# Design review: a minibinder against 3-deoxy-manno-octulosonate cytidylyltransferase

The target is 3-deoxy-manno-octulosonate cytidylyltransferase from Flavobacteriales, an enzyme that activates the sugar Kdo for lipopolysaccharide synthesis.

Target sequence: MKTIALIPARLESERFPNKLLKKINGIPIILKTYRSAIDTKLFDEVYVVSANSEILDLIVSEGGLVSKSLKNHSSGTDRIAEAAVNIDHHIVVNLQGDEPFINKDAISDLINSFKDPNVQIASLMTKFKSFDEINNPNNVKVIVDNNSNAIYFSRLPIPYGSNKVQDYNRHIGVYAFLKDSLIDFSKLERSKLEMIESLEGNRIVENSKKIKMISTSFHGISIDTPEDLLNAKKFSSQND

The site comprises an exposed strand, its neighbour in the sheet, and the flanking helices and loops. A 71-residue minibinder pairs its first strand with the exposed one and lays a helix alongside. Every structure and binding effect described here is predicted by computation, not measured.

Starting binder sequence: MESVVYIKPQPNNRARIIIFMGPDDDEAWIRRMRREAIELLMRNAGAKRARYRRRRFGPGGRKVFVDVELF

Predicted structure:
């Protein structure tokens, strides 16, 4: 079963302009993310999808595959869907360009979930470490049914009323799709709860489509701010 | 279908360029996209020239495949 990774990469960011070219111990974030995906050995091909020539140059300089995006405001999963339709594959994994510490075991578990023929879309979830994290609206919470399919994604603490950190699931924004399911997703318009929460996963559940949530102990590091970059540098120095 | 260009470096100073045409794209656009992709490939390989090894059109004429060798 042919599996590819697509890594969307844009230099535009209101909070952190040009962040993907900022360096963690001498290595641009996007290049570190690309190398992390290659190093898992889980993908038949890894593509970086970008309109930015600087990003394309970085990836091609290492012999990497790229898809040149021609629209400056291409959005994440929708642009990945368009890029993926023209590539021969069965499973596509959408990896975030600003998450440079990809965990092989978590991605392997995500890919292997498609051995169940009922899985068409899958994503990752993990446990929170504290209620401070749960209460942070930048951390996405997901609640699941008895089959671990997502019911809803929210920036508020859901479910209401628990005093146990272990009752809360943190969404890790890595999605895997069967090719046809990604194409179907790209035909869906942005949905009401997706727009209110600013959470793309809600488009899927609002349209009564299933997302299988795969549990992992992986927590990752996402780089959204300069402070996140400082933390990523510390992590890289201790664990590289 | 939107316009998209794939650039695939290969071993031995070779590469494949795949161009999918959107509804408003024409031959001039294809030539421009091909030129830009080759320039990117040459810059990153330290090459001074590119030579076509193969050029093909996909079904319906909306796909262009270009294989090049870089010198």
């Amino acid at each position: 079963m042919k599996t590819i990774a697509l890594i969307p990469a844009r230099l535009e960011s209101e909070r952190f302009p040009n962040k993907l070219l900022k360096k963690i111990n001498g290595i641009p974030i996007i290049l570190k993310t690309y190398r992390s995906a290659i190093d898992t050995k889980l993908f038949d091909e890894v593509y970086v999808v970008s309109a930015n020539s600087e990003i394309l140059d970085l990836i091609v300089s290492e012999g990497g595959l790229v898809s040149k995006s021609l629209k400056n405001h291409s959005s994440g999963t929708d642009r990945i869907a368009e890029a993926a339709v023209n590539i021969d594959h069965h499973i596509v994994v959408n990896l975030q360009g600003d998450e440079p510490f990809i965990n092989k075991d978590a991605i392997s578990d995500l890919i292997n979930s498609f051995k169940d023929p009922n899985v068409q879309i899958a994503s990752l979830m993990t446990k929170f470490k504290s209620f401070d994290e749960i209460n942070n609206p930048n951390n996405v919470k997901v609640i699941v049914d008895n089959n671990s399919n997502a019911i809803y994604f929210s920036r508020l603490p859901i479910p209401y009323g628990s005093n146990k950190v272990q009752d809360y699931n943190r969404h890790i924004g890595v999605y895997a799709f069967l090719k046809d399911s990604l194409i179907d997703f790209s035909k869906l318009e942005r949905s009401k709860l997706e727009m209110i929460e600013s959470l793309e996963g809600n488009r899927i559940v609002e349209n009564s489509k299933k997302i299988k949530m795969i549990s992992t102990s992986f927590h990752g590091i996402s780089i959204d701010t300069p402070e996140d970059l400082l933390n990523a540098k510390k992590f890289s120095s201790q664990n590289d | 279908m939107e316009s998209v260009v794939y650039i695939k470096p290969q071993p031995n100073n070779r590469a494949r360029i795949i161009i999918f045409m959107g509804p408003d794209d024409d031959e001039a656009w294809i030539r421009r996209m091909r030129r830009e992709a080759i320039e990117l490939l040459m810059r990153n390989a330290g090459a001074k020239r590119a030579r076509y090894r193969r050029r093909r059109f996909g079904p319906g004429g909306r796909k262009v495949f270009v294989d090049v060798e870089l010198f």

## 1. E2L, F20E and N44E

In the starting binder, loop residue E2 forms a salt bridge with target K71 and lies against target E82. F20, on the second strand, touches target N86, while N44, on the helix, hydrogen-bonds to target D57 and contacts V60 and S61.

The triple mutant is a far poorer predicted binder, with no reliable placement on the target. A glutamate near target D57 could be repelled, but the mutations cannot be judged separately here.

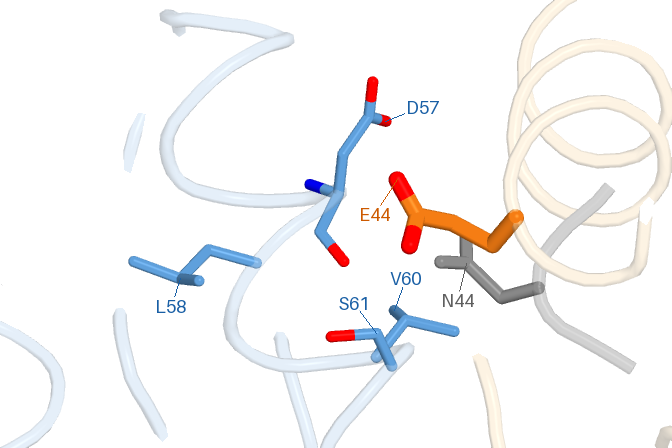
N44E near target D57, V60 and S61, with the old side chain gray, the new one orange and target residues blue. Throughout, dashed lines are the polar contacts of just the one model drawn; the discussion ignores those that don't recur across predictions.

## 2. N44R

Arginine replaces the binder asparagine that hydrogen-bonds to target D57. Predicted affinity is lower than for the starting design.

R44 still touches target V60 and S61, but its hydrogen bond goes to the backbone of V60, and binder P9 loses contact with target L65. The long side chain may fit this spot only by disturbing its surroundings.

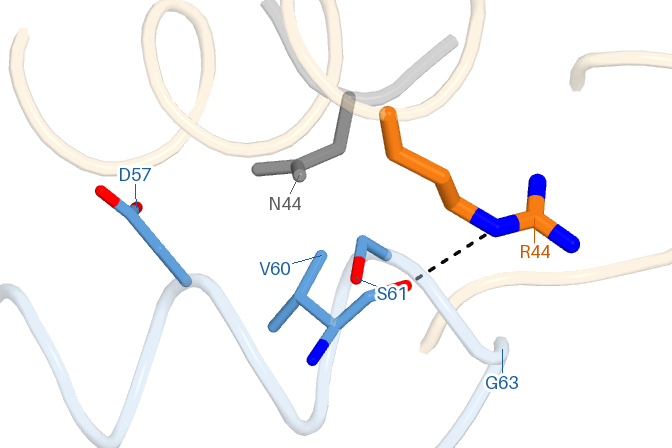
N44R with target D57, V60, S61 and G63.

## 3. R43K

Binder R43, on the helix, makes a salt bridge with target D57. Exchanging it for lysine is expected to hurt.

K43 keeps the bridge, but binder N44 loses its hydrogen bond to D57, and binder P9 parts from target L65. Charge alone seems insufficient, perhaps because arginine's broad guanidinium group sets the local geometry better.

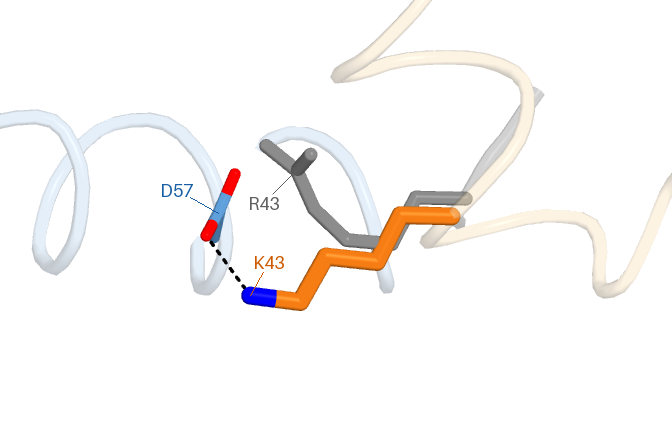
R43K beside target D57.

## 4. Y6F

Y6, on the binder's first strand, nestles among target Y47, S67, A83, N86 and I87 and hydrogen-bonds to the A83 backbone. Removing its hydroxyl leaves predicted affinity about the same, and the starting design is retained.

F6 keeps target Y47, S67 and A83 as neighbours, while binder V5 gains a backbone hydrogen bond to S67. The ring probably supplies most of this position's contribution.

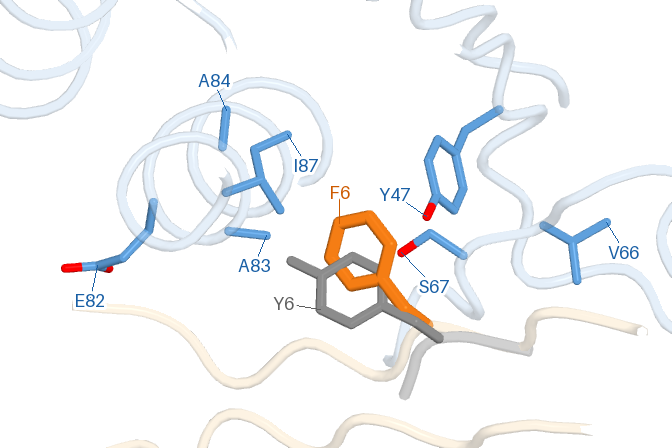
Y6F among target Y47, S67, A83 and I87.

## 5. P9K

Binder P9, on the first strand, rests against target V60, G63, G64 and L65. With lysine in its place, the modelled interface deteriorates sharply.

No dependable bound arrangement emerges. A compact, rigid proline plausibly suits this glycine-rich turn, where a long charged side chain would be hard to accommodate.

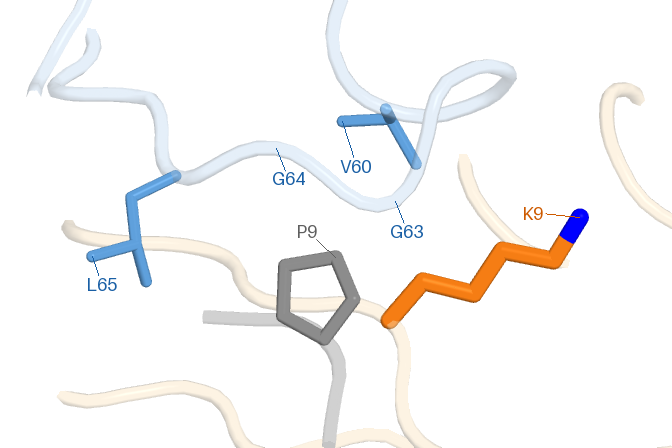
P9K with target V60, G63, G64 and L65.

## 6. N44V

Valine removes the binder amide that hydrogen-bonds to target D57 beside V60 and S61. The predicted effect is positive, and this becomes the best design so far.

V44 lies against target D57, V60 and S61 without the hydrogen bond. Taken with the arginine result, this suggests that compact nonpolar packing is worth more here than a polar link.

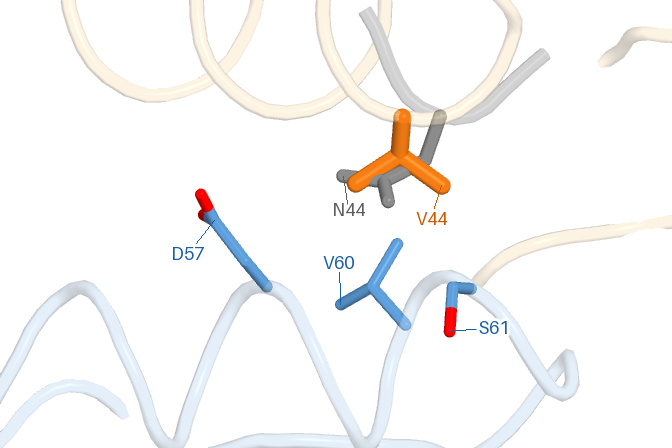
N44V with target D57, V60 and S61.

## 7. Y6F, E36D and V44I

These mutations alter binder Y6, next to target Y47 and A83; helix residue E36, salt-bridged to target K68; and the new V44, against target V60. Predicted affinity is much lower than for the best design so far, and the binder's position becomes uncertain.

Y6F was tolerated alone in the starting design, which casts suspicion on the others. Aspartate may fall short of K68, or isoleucine may crowd V60, but neither is tested separately.

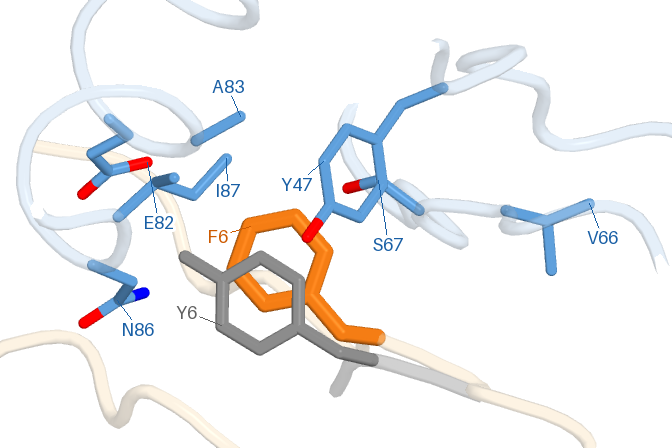
Y6F among target Y47, S67, A83, N86 and I87.

## 8. I7M

Binder I7 pairs backbone to backbone with target V66 and also lies against it. Methionine here makes a much poorer predicted binder.

M7 keeps the same interactions, so the contacts do not explain the loss. One possibility is that β-branched isoleucine holds the strand in shape better than flexible methionine.

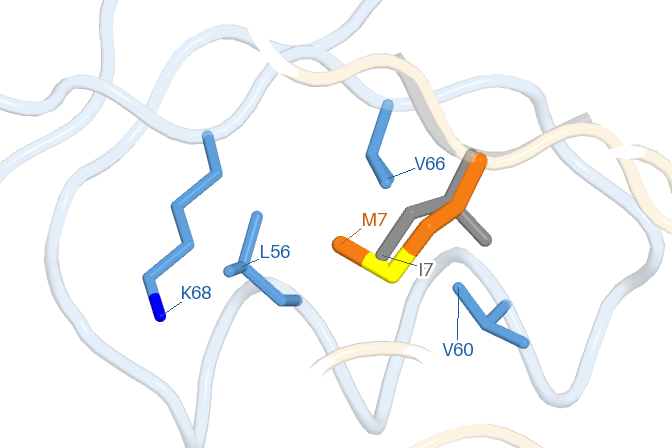
I7M with target L56, V60, V66 and K68.

## 9. E2L

In the best design so far, binder E2 forms a salt bridge with target K71 while sitting near the like charge of target E82. The predicted effect of leucine is negative.

L2 touches E82 but cannot pair with K71. Losing that attraction apparently costs more than relieving the repulsion returns.

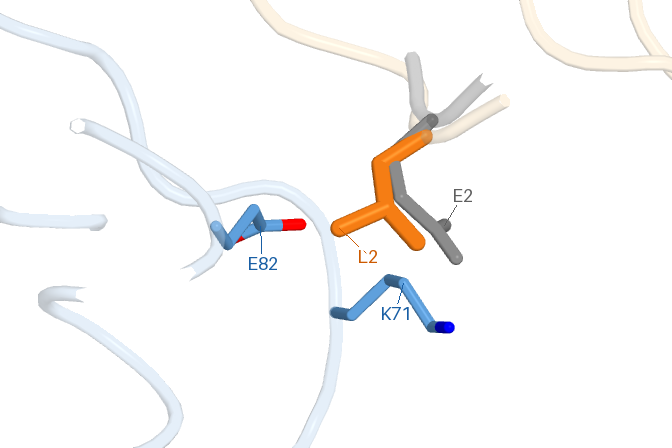
E2L with target K71 and E82.

## 10. S3V

S3, in the binder's opening loop, only grazes target L70 and E82. Replacing it with valine is expected to hurt considerably.

V3 settles against target L70, but farther along the chain binder K8 loses its salt bridge to target E45. The added bulk may shift the paired strand, so that a local gain carries a distant cost.

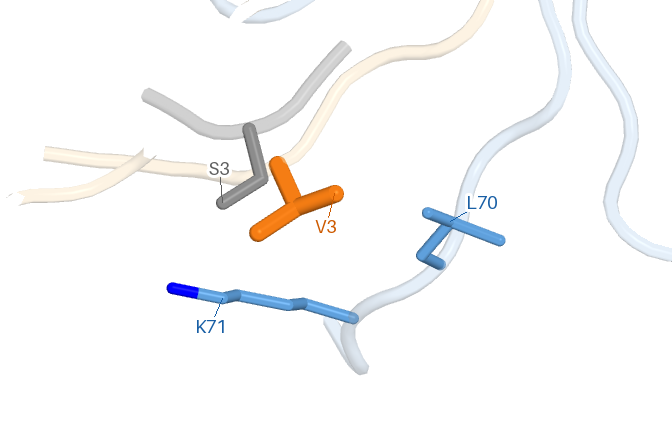
S3V near target L70 and K71.

## 11. V5N

Binder V5 joins the strand pairing through a backbone hydrogen bond with target K68. With asparagine, predicted affinity is far lower, and the model finds no trustworthy pose.

Although that bond belongs to the main chain, the side chain can still matter. Asparagine favors strands less than valine does and may loosen the pairing.

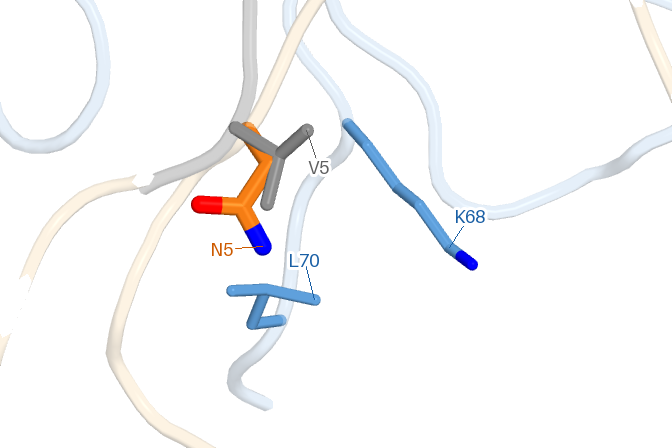
V5N overlaid on the earlier design's pose, beside target K68 and L70.

## 12. E2F, S3M and V5W

Large hydrophobic residues replace binder E2, the partner of target K71; S3, at the edge of target L70; and V5, paired with target K68. The modelled interface deteriorates severely, leaving no credible placement.

Crowding and the loss of E2's charge are both plausible causes, though no single mutation can be blamed.

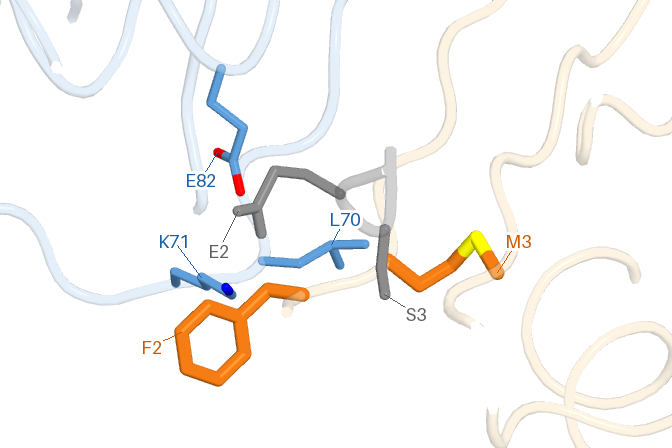
E2F and S3M overlaid on the earlier design's pose, with target L70, K71 and E82.

## 13. V4S

V4, on the binder's first strand, presents a nonpolar side chain to target E82. Serine gives a far better predicted binder, and the mutation is carried forward with N44V.

S4 touches target N86 and hydrogen-bonds to it. Binder E2 is no longer close to target E82, and now contacts V85 and makes a backbone hydrogen bond to N86. Binder V5 also gains contact with target K68. A small polar residue seems to suit this polar patch and let the binder's N-terminus settle more favorably.

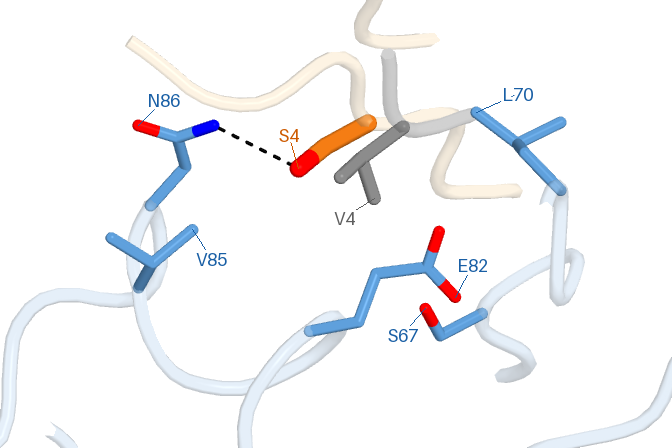
V4S with target S67, L70, E82, V85 and N86.

## 14. F20Y

This mutation adds a hydroxyl to the binder ring that leans on target N86. Predicted affinity is essentially unchanged, so the best design so far keeps F20.

Y20 holds the contact and hydrogen-bonds to the N86 backbone, as binder Y6 now does too. Such bonds may merely repay the cost of displacing water.

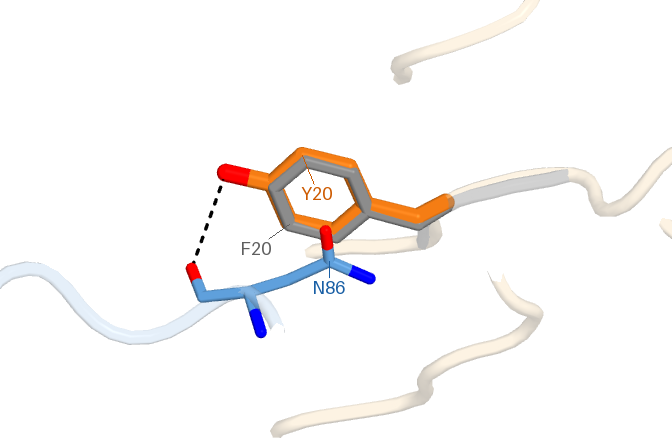
F20Y beside target N86.

## 15. F20Y, R54V and F65I

The mutation at binder F20, beside target N86, returns with changes to R54 and F65 on the binder's third and fourth strands, neither of which touches the target consistently. The modelled interface improves, and all three mutations are kept.

Y20 rests on target N86 and binder Y6 gains a hydrogen bond to that residue's backbone, while V54 and I65 still make no lasting target contact. Since F20Y alone was neutral, the other mutations may act through the binder's own fold, but the contacts do not establish a cause.

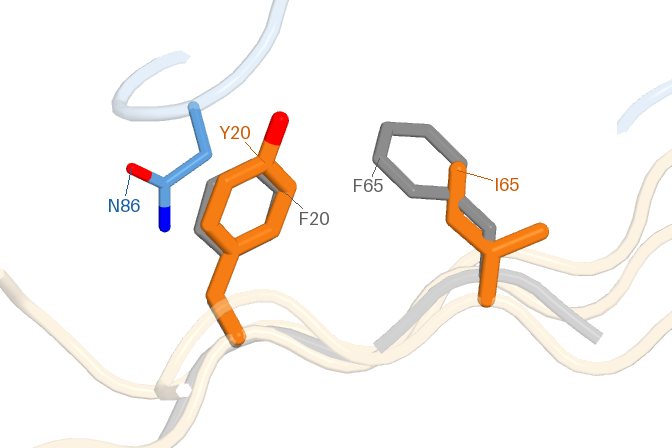
F20Y and F65I, shown with target N86.

## 16. K8R

Binder K8, on the first strand, forms a salt bridge with target E45, hydrogen-bonds to Y47 and lies along Y47 and L65. The predicted effect of arginine is neutral, and lysine stays.

R8 preserves the salt bridge, the hydrogen bond and the contact with L65, suggesting that either long, positive side chain can serve.

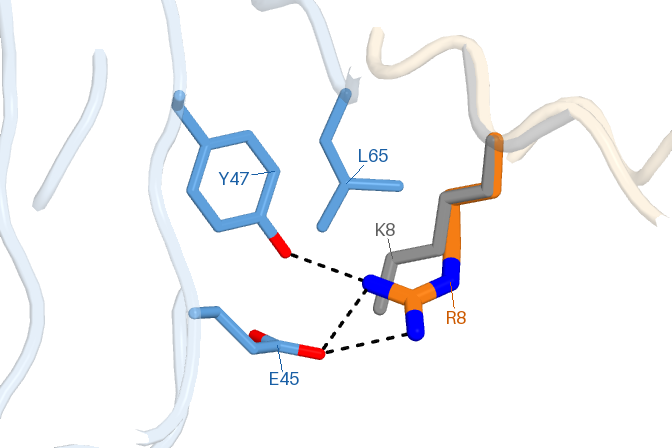
K8R with target E45, Y47 and L65.

## The best design and what the target wants

Design 15 is the best overall. It carries V4S, F20Y, N44V, R54V and F65I, and is a far better predicted binder than the start, with a confidently modelled interface.

Final binder sequence: MESSVYIKPQPNNRARIIIYMGPDDDEAWIRRMRREAIELLMRVAGAKRARYRVRRFGPGGRKVIVDVELF

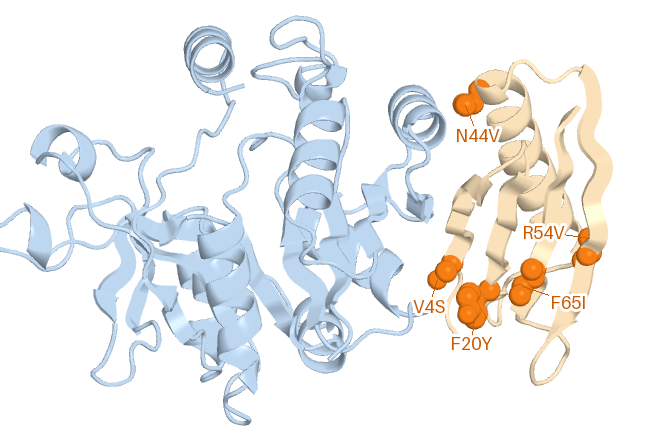
The final complex, with the target pale blue, the binder pale orange and side chains that differ from the start as orange spheres.

The predictions favor a binder strand paired with target V66 and K68, with β-branched V5 and I7 along it and P9 against the target's glycine turn. Binder position 6 accepts tyrosine or phenylalanine against target Y47 and A83, and position 8 accepts lysine or arginine opposite target E45. Near target N86, serine is strongly preferred to valine at binder position 4, while either aromatic tried at position 20 serves.

On the binder helix, the predictions favor arginine at 43 facing target D57 and compact valine at 44 against target V60. The best design also retains E36, bridged to target K68, and L40, against target L56 and V60, though neither is varied alone. V54 and I65 are supported only in combination with Y20.

The predictions argue against larger hydrophobic residues at binder positions 2 and 3, asparagine at 5, methionine at 7, lysine at 9 or 43, and arginine at 44. Across this site, they appear to reward a well-formed strand and closely fitting side chains more than added bulk.